Client: What stands out at this site is a cysteine on a helix, a small, fairly greasy side chain with polar neighbours around it. The target is a PRD domain-containing protein from Propionispira, possibly just one domain of it, and the binder is a nanobody. Here are the starting sequences.
Target: MKTKVLQQILRDASLDAEGNVLLKKTLDDIEEILIDTRNCIPDERYLAVGHHMAEVIKRAQRGEVLAKIDQDTEDQIEGSYKEKSRNILTSLKSLGDTTTSSSEIILLAIHLQCASNGF
Starting binder: QVQLVESGGGLVQAGGSLRLSCAASGSIDLVINYGWYRQAPGKQRELVAAILLFGRLKYADSVKGRFTISRDNAKNTVYLQMNSLKPGDTAVYYCNLLLIENSQLKNYWGQGTQVTVSS

The predicted pose of the binder on its target:
Amino acid sequence: MKTKVLQQILRDASLDAEGNVLLKKTLDDIEEILIDTRNCIPDERYLAVGHHMAEVIKRAQRGEVLAKIDQDTEDQIEGSYKEKSRNILTSLKSLGDTTTSSSEIILLAIHLQCASNGF
Amino acid sequence: QVQLVESGGGLVQAGGSLRLSCAASGSIDLVINYGWYRQAPGKQRELVAAILLFGRLKYADSVKGRFTISRDNAKNTVYLQMNSLKPGDTAVYYCNLLLIENSQLKNYWGQGTQVTVSS
Repeated sequence: MKTKVLQQILRDASLDAEGNVLLKKTLDDIEEILIDTRNCIPDERYLAVGHHMAEVIKRAQRGEVLAKIDQDTEDQIEGSYKEKSRNILTSLKSLGDTTTSSSEIILLAIHLQCASNGF
Repeated sequence: QVQLVESGGGLVQAGGSLRLSCAASGSIDLVINYGWYRQAPGKQRELVAAILLFGRLKYADSVKGRFTISRDNAKNTVYLQMNSLKPGDTAVYYCNLLLIENSQLKNYWGQGTQVTVSS
């Protein structure tokens, strides 16, 4: 990930010190997952993923729970991306158990699958 | 905020054709589903056609072979080509987008466009 993209994500997120550490770690883990893609990932897609991860961290710090995502939407997402998403979100369990809710897993999986498929 | 504007409705004789357009404006991050729904007086709104994430298409059984959904990615516009129209196709047609906004899934609906099929 380009240094300028990471710095933009950190500026936009406006997280506390703990949040910034967690965001940087999860973005490193996400980049490792995406390195196997045959597509060059645009800066805008990295920004979208980073902004989403910032919101995951904010929701966890606030104890906020996402609305349930319907089965028809979940069924569109490959199981491999749900597993990758779960692994990323498990690294945030220091912020509480809401980070691994079904809705959090599905939303991050959408971002991962879209990034990997050139969306 | 996303706004959806449908156009292309009107009065048409049975056997005729219409093409509906739905232009999406505003700040759009990621669209999950594009859809056309319809509602006849006194009836529930029903799915007519959808483009799902990664391009899979869905059609109601009553319109298969007659209606075609398509989109223009560059314009954030979705179309419904309606051929071989029947009086039973008379309804208000609504555009719908399921998209990610502010790290959450959101449904947006247009105001609807009337399609009237005369016998």

Consultant: That cysteine is Cys114, counting simply along each chain as shown. Ile110, His111, Gln113 and Asn117 share its helical surface, with Phe119 just beyond. Further off lie Gln76, the charged pair Glu55 and Arg59, and His52. The binder reaches them with its three loops, CDR1, CDR2 and CDR3. Nothing here has been measured: structures and effects alike are computed, and whether any candidate truly binds is unknown.

Client: Start with Leu30Asn/Leu52Asn/Leu98Ile/Ser103Thr. Is binding gained or reduced?

Consultant: Reduced, and by a large margin, in the prediction. In the template, Leu30 in CDR1 packs against Cys114, Leu52 in CDR2 against Gln76, and Ser103 in CDR3 hydrogen-bonds His52 and Arg59. Leu98 only grazes Thr73. The model can't place the edited binder reliably, so there are no new contacts to read. Swapping two greasy leucines for polar asparagines may contribute, but the edits can't be separated. The template stays.

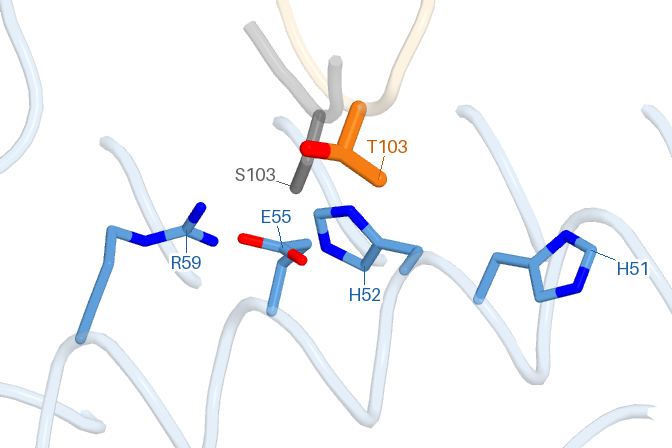
Ser103Thr near the target's His51, His52, Glu55 and Arg59, with the old side chain gray, the new one orange and the target blue. These views use one predicted model apiece and draw its polar contacts as dashes; some don't hold up in repeat predictions, and the text doesn't count them.

Client: What's Leu52Ile/Ser103Ala likely to do to binding?

Consultant: Likely diminish it, the model suggests. Ile52 still packs against Gln76. Ala103 keeps its backbone hydrogen bond to Arg59 and touches His52 and Glu55, but its side chain can't hydrogen-bond as serine's did. Elsewhere, Asn33 loses its hydrogen bond to Gln76, and Leu53 its packing on Cys114. Lost polar contacts are a plausible reason, though neither edit can be blamed alone. The template is unchanged.

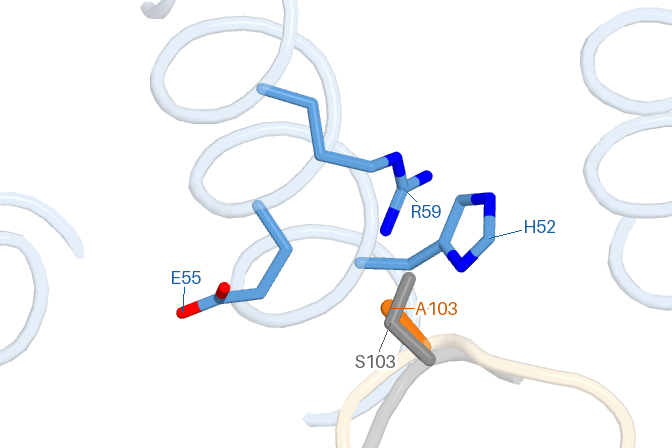
Ser103Ala beside target residues His52, Glu55 and Arg59.

Client: Would Leu98Lys/Gln104Arg, both in CDR3, strengthen how the binder grips the target?

Consultant: Yes, it's predicted to strengthen binding, and both edits carry forward. Leu98 did little, whereas Lys98 forms a salt bridge with Asp70 and a hydrogen bond to Thr73. Gln104 packed on Leu66; Arg104 instead pairs with Glu64, despite sitting near the like-charged Arg59 and Arg62. There are costs: Ile100 leaves His111, Leu105 leaves Leu107, and Ser103 drops its side-chain bond to Arg59. Pairing opposite charges probably outweighs them, but the two edits' shares are unknown.

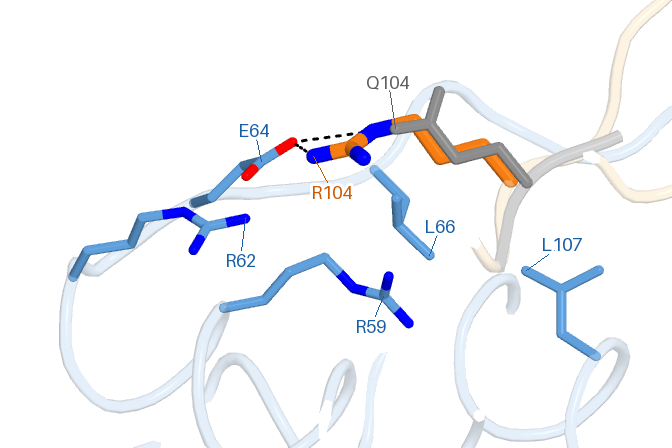
Gln104Arg among target residues Arg59, Arg62, Glu64, Leu66 and Leu107.

Client: On that new template, would you expect Phe54Leu in CDR2 to loosen the binder's hold on the target?

Consultant: No, the computed hold tightens, and Leu54 joins the template. Phe54 packs on Gln113, Cys114 and Phe119. Leu54 keeps all three and adds Asn117. Leu30 also reaches Ile110, and the binder's Arg71 now packs on Phe119. As this is a single edit, the gain belongs to it. Leucine is smaller than phenylalanine but still greasy, which may let it settle better here.

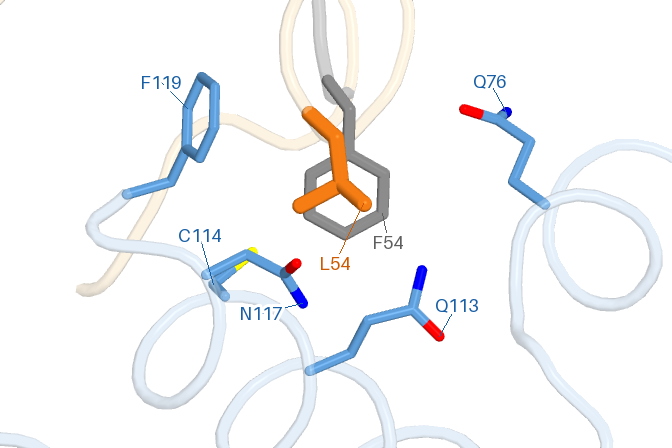
Phe54Leu against target residues Gln76, Gln113, Cys114, Asn117 and Phe119.

Client: If the Ser103Gly variant were made, would it lose grip on the target?

Consultant: No, its grip is expected to stay about the same, so the template keeps Ser103. That serine hydrogen-bonds His52 and packs on His52 and Glu55. Glycine has no side chain to do either, yet its backbone still hydrogen-bonds Arg59. Arg71 also lets go of Phe119. The serine side chain seems to be worth little here, perhaps because the backbone bond survives.

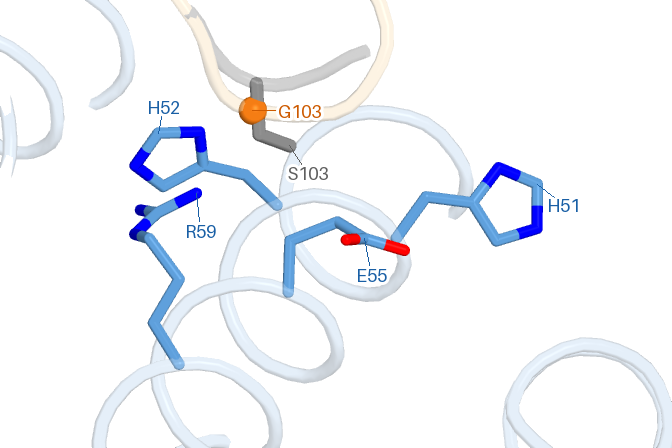
Ser103Gly near target residues His51, His52, Glu55 and Arg59.

Client: Next, Ile32Tyr/Asn33Leu/Leu53Gly/Ser103Tyr. Is binding gained or reduced?

Consultant: Reduced, with a large predicted loss; the template stands. Some contacts improve: Tyr32 packs on Thr73, Gln76 and Ile110 and hydrogen-bonds Gln76's backbone, while Tyr103 adds His51 to its neighbours. But Leu33 can't replace Asn33's hydrogen bond to Gln76, and Gly53 loses both Leu53's packing on Gln76 and Cys114 and its backbone bond to Gln76. The whole binder also shifts. Weaker contact with Gln76 from positions 33 and 53 is a likely factor, not a proven one.

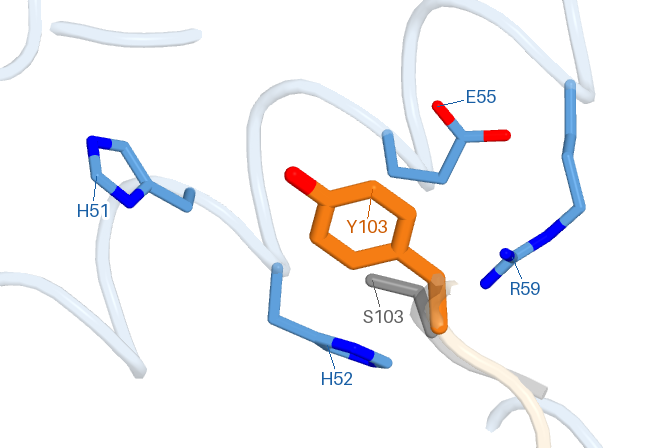
Ser103Tyr beside target residues His51, His52, Glu55 and Arg59.

Client: What's Leu53Val/Ser103Asn likely to do to binding?

Consultant: Likely diminish it, again severely by prediction, so neither edit is kept. Val53 holds its backbone bond to Gln76 but, being shorter than leucine, no longer reaches Cys114. Asn103 packs on Glu55 but loses the hydrogen bond to His52 and the backbone bond to Arg59. Leu30 and Ile100 both leave Ile110, while CDR3 picks up contacts with His111 and Thr73. The damage can't be divided between the two edits.

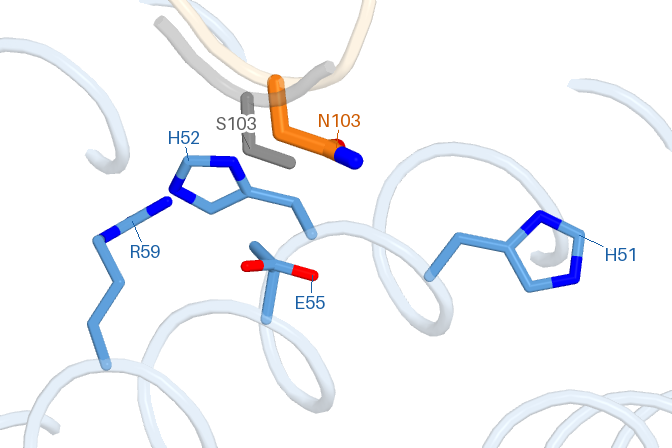
Ser103Asn near target residues His51, His52, Glu55 and Arg59.

Client: Would Leu52Phe strengthen how the binder grips the target?

Consultant: No, the model has it weakening the grip, and Leu52 stays. In this template Leu52 only brushes Gln76, while Phe52 packs on it properly. Yet Leu30 and Ile100 both lose Ile110. The larger ring may gain its own contact by disturbing its neighbours'.

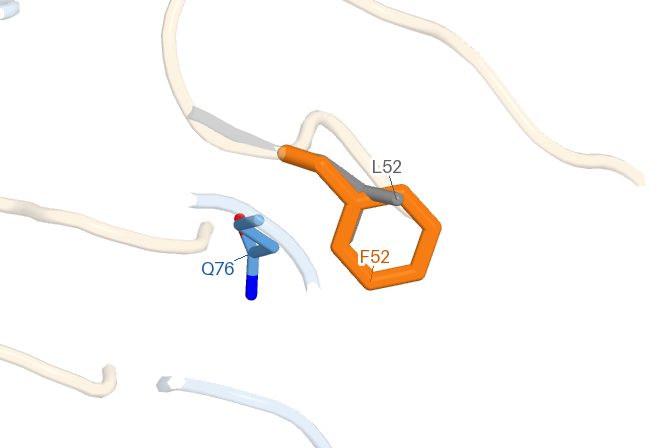
Leu52Phe and the target's Gln76.

Client: Would you expect Leu30Asp/Ser103Tyr to loosen the binder's hold on the target?

Consultant: No, the hold is predicted to be roughly unchanged, and the template remains. Leu30 packs on Ile110 and Cys114; Asp30 makes no steady contact, as a charged group has little to pair with there. Tyr103 keeps the backbone bond to Arg59 and packs on His51, His52 and Glu55, but loses serine's bond to His52. One edit may be offsetting the other; this pair can't tell us.

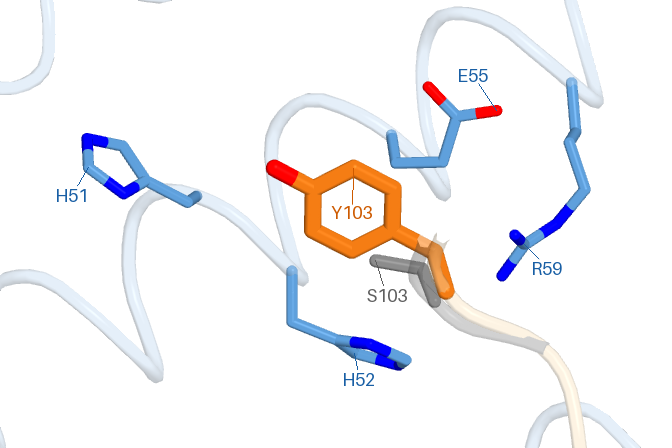
Ser103Tyr with target residues His51, His52, Glu55 and Arg59.

Client: If the Lys106Arg variant were made, would it lose grip on the target?

Consultant: No, its modelled grip stays about the same, and Lys106 is retained. Neither side chain at this CDR3 position touches the target steadily, and both are positively charged, so little should change. Arg71's packing on Phe119 disappears, without visible cost.

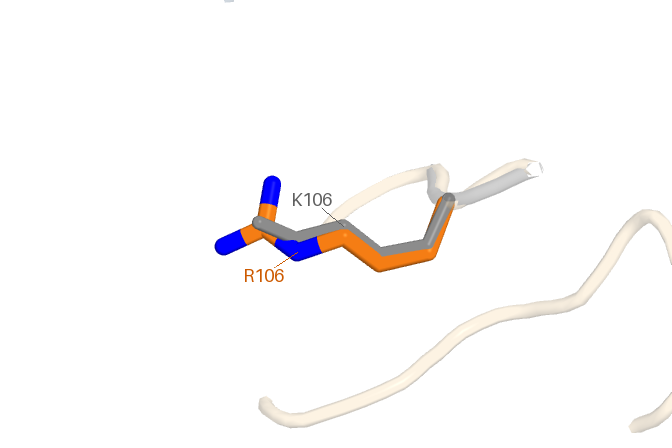
Lys106Arg, with no target residue close enough to be drawn.

Client: With Arg104Lys, is binding gained or reduced?

Consultant: Neither; it's essentially unchanged in the prediction, so Arg104 stays. Lys104 keeps the salt bridge to Glu64, adds packing on Leu66, and is no longer flagged as crowding Arg59 and Arg62. A positive charge facing Glu64 seems to be what both residues share.

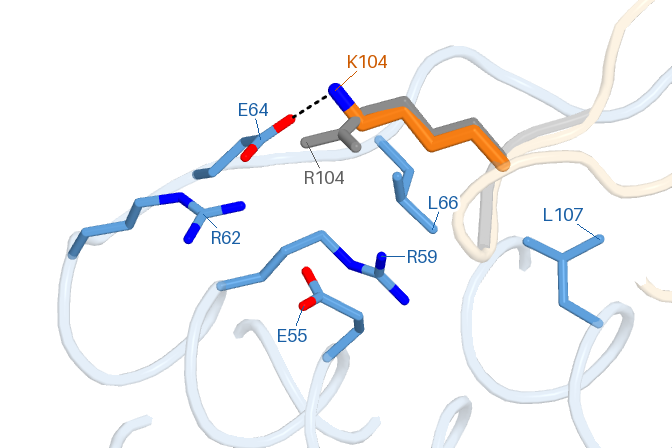
Arg104Lys among target residues Glu55, Arg59, Arg62, Glu64, Leu66 and Leu107.

Client: What's Leu30Trp/Ile32Val/Leu53Phe/Leu54Glu likely to do to binding?

Consultant: Likely diminish it, by computation, and the template is kept. Phe53 gains broad packing, including Ile77, Ile110 and Gln113, and keeps its backbone bond to Gln76. Trp30 swaps Ile110 for His111, and the shorter Val32 barely meets Ile110. Glu54 hydrogen-bonds Gln113 and Asn117 but gives up Cys114 and sits near the target's Glu78. That like charge may hurt, though four edits moved together.

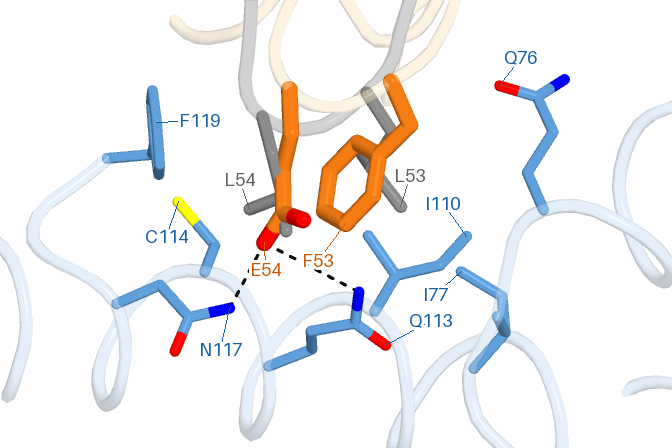
Leu53Phe and Leu54Glu against target residues Gln76, Ile77, Ile110, Gln113, Cys114, Asn117 and Phe119.

Client: Would Leu30Gly strengthen how the binder grips the target?

Consultant: No, binding is expected to stay roughly where it was, and Leu30 remains. Glycine abandons the packing on Ile110 and Cys114, and Arg71 loses Phe119. Tested alone, then, Leu30's greasy contact looks dispensable. The contacts don't show what makes up for it.

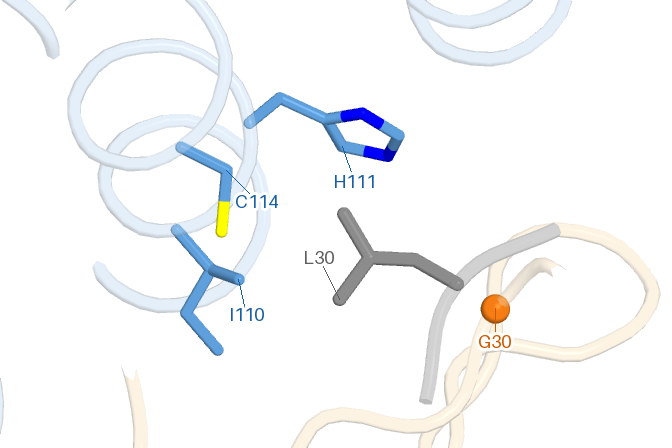
Leu30Gly beside target residues Ile110, His111 and Cys114.

Client: Would you expect Leu54Trp/Arg104Ile to loosen the binder's hold on the target?

Consultant: Yes, it loosens greatly in the prediction, so both edits are dropped. Trp54 still packs on Gln113 and Asn117 but loses Cys114 and Phe119. Ile104 has no charge to pair with Glu64 and makes no steady contact. Leu30 and Leu53 lose packing too, though Ser103 gains a bond to Arg59. Tryptophan's bulk and the missing charge are both reasonable suspects.

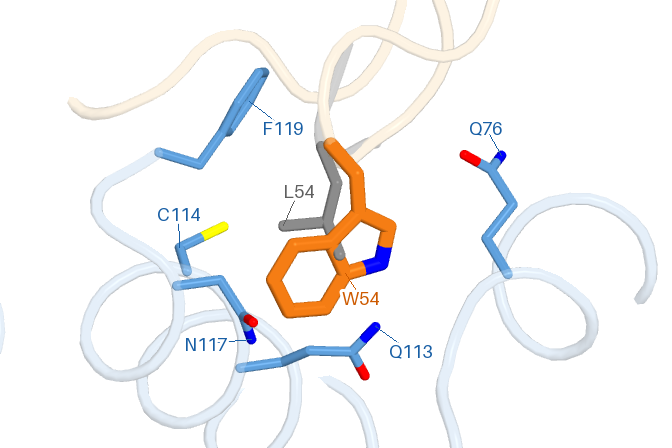
Leu54Trp with target residues Gln76, Gln113, Cys114, Asn117 and Phe119.

Client: If the Tyr34Trp/Gly55Asp/Asn102Asp/Ser103Gly variant were made, would it lose grip on the target?

Consultant: No, its grip is predicted to tighten, and all four edits enter the template. Asp55 in CDR2 packs on Phe119, which Gly55 barely met. Trp34 in CDR1 makes no steady contact, and Asp102 only skims Glu55 and Arg59. Gly103 keeps the backbone bond to Arg59 without serine's contacts to His52 and Glu55. Asp29 now forms a salt bridge with Arg45, and Leu53 trades Cys114 for Ile110. Since Ser103Gly alone was neutral, the gain probably needs the other edits, but which ones is unresolved.

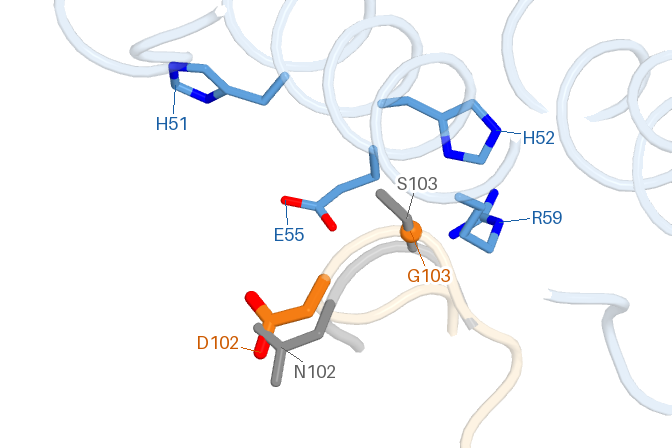
Ser103Gly and Asn102Asp near target residues His51, His52, Glu55 and Arg59.

Client: From this updated template, take Leu53Pro/Leu54Glu/Gly103Asp/Leu105Gly. Is binding gained or reduced?

Consultant: Reduced, very heavily, the model says; none is kept. The template has Leu53 on Gln76 and Ile110, Leu54 on the patch from Gln113 to Phe119, Gly103's backbone on Arg59 and Leu105 on Ile69. The edited binder can't be placed with confidence, so its contacts are unknown. Losing three leucines probably strips away greasy packing, but no single edit can be singled out.

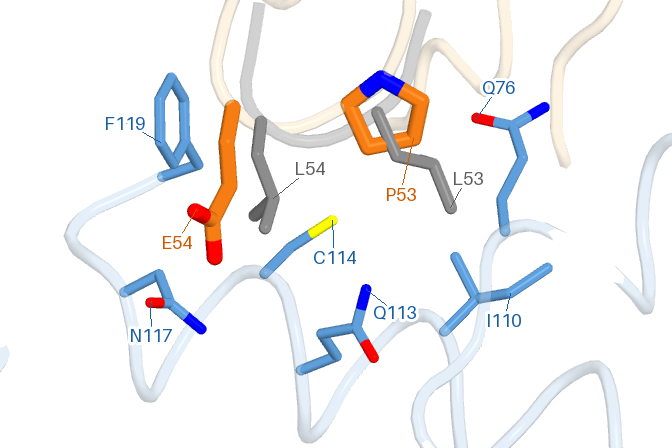
Leu54Glu and Leu53Pro, laid onto the earlier design's pose, near target residues Gln76, Ile110, Gln113, Cys114, Asn117 and Phe119.

Client: What's Asn33Thr/Asn107Asp likely to do to binding?

Consultant: Likely nothing much, on the predictions, so the template keeps both asparagines. Thr33 is polar too and still hydrogen-bonds Gln76. Position 107 in CDR3 makes no steady contact before or after. Lys98 loses its bond to Thr73, apparently without consequence.

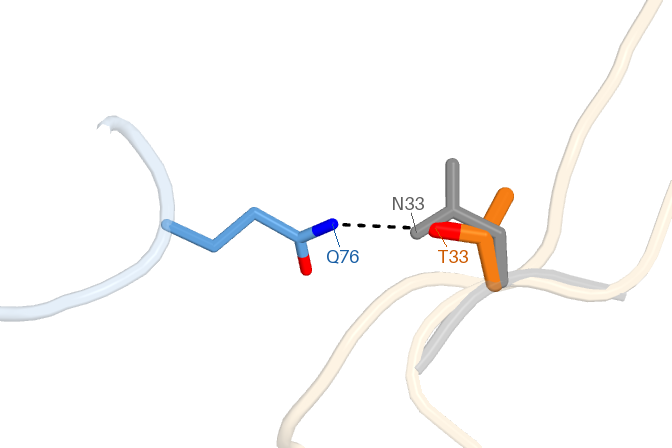
Asn33Thr and the target's Gln76.

Client: Would Asp29Gly strengthen how the binder grips the target?

Consultant: No, binding is predicted to stay about level, and Asp29 remains. Glycine can't form the salt bridge to Arg45, and no steady contact replaces it. That bond seems to add little, though the contacts don't explain why.

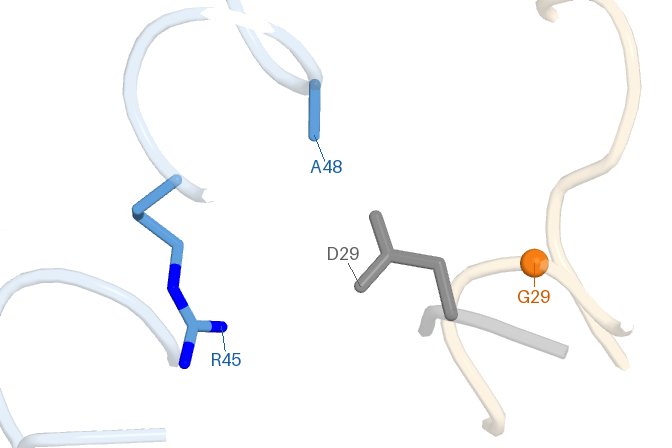
Asp29Gly beside target residues Arg45 and Ala48.

Client: Which sequence stands as the best, then?

Consultant: The template carrying Tyr34Trp, Phe54Leu, Gly55Asp, Leu98Lys, Asn102Asp, Ser103Gly and Gln104Arg, predicted to be far better than the start.
Final binder: QVQLVESGGGLVQAGGSLRLSCAASGSIDLVINWGWYRQAPGKQRELVAAILLLDRLKYADSVKGRFTISRDNAKNTVYLQMNSLKPGDTAVYYCNLKLIEDGRLKNYWGQGTQVTVSS

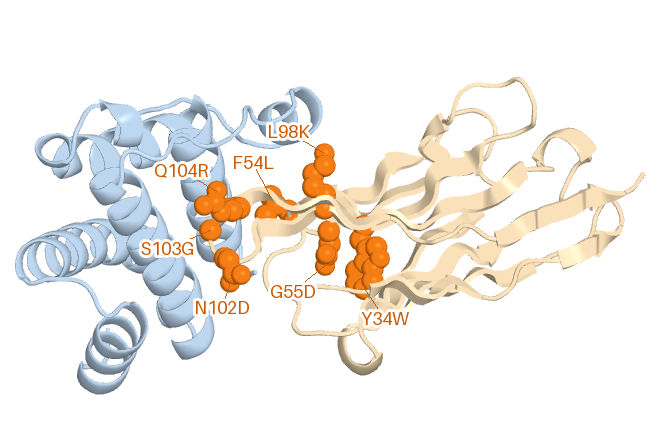
The whole final complex, target pale blue and binder pale orange, with the side chains that differ from the start as orange spheres.

Client: So what does this target want from a binder?

Consultant: The predictions favor a medium-sized greasy side chain at 54, facing Gln113, Cys114, Asn117 and Phe119. Leucine beats phenylalanine there, while tryptophan and glutamate appear only in losing combinations. Leucine is also the safest choice at 52 and 53, near Gln76: phenylalanine at 52 hurts by itself, and every replacement at 53 came in a losing group. At 33, favor a small polar residue that can hydrogen-bond Gln76.

In CDR3, favor positive charge at 98, near Asp70, and at 104, near Glu64, where arginine and lysine score alike. At 103, the backbone bond to Arg59 looks more useful than any side chain, and glycine suffices, although keeping that bond didn't rescue every combination. Asp55 is worth keeping for its contact with Phe119, but its own contribution is unproven.

Leu30 and Asp29 appear replaceable one at a time. What to avoid is oversized or acidic side chains at 54, and changing several greasy CDR2 contacts at once.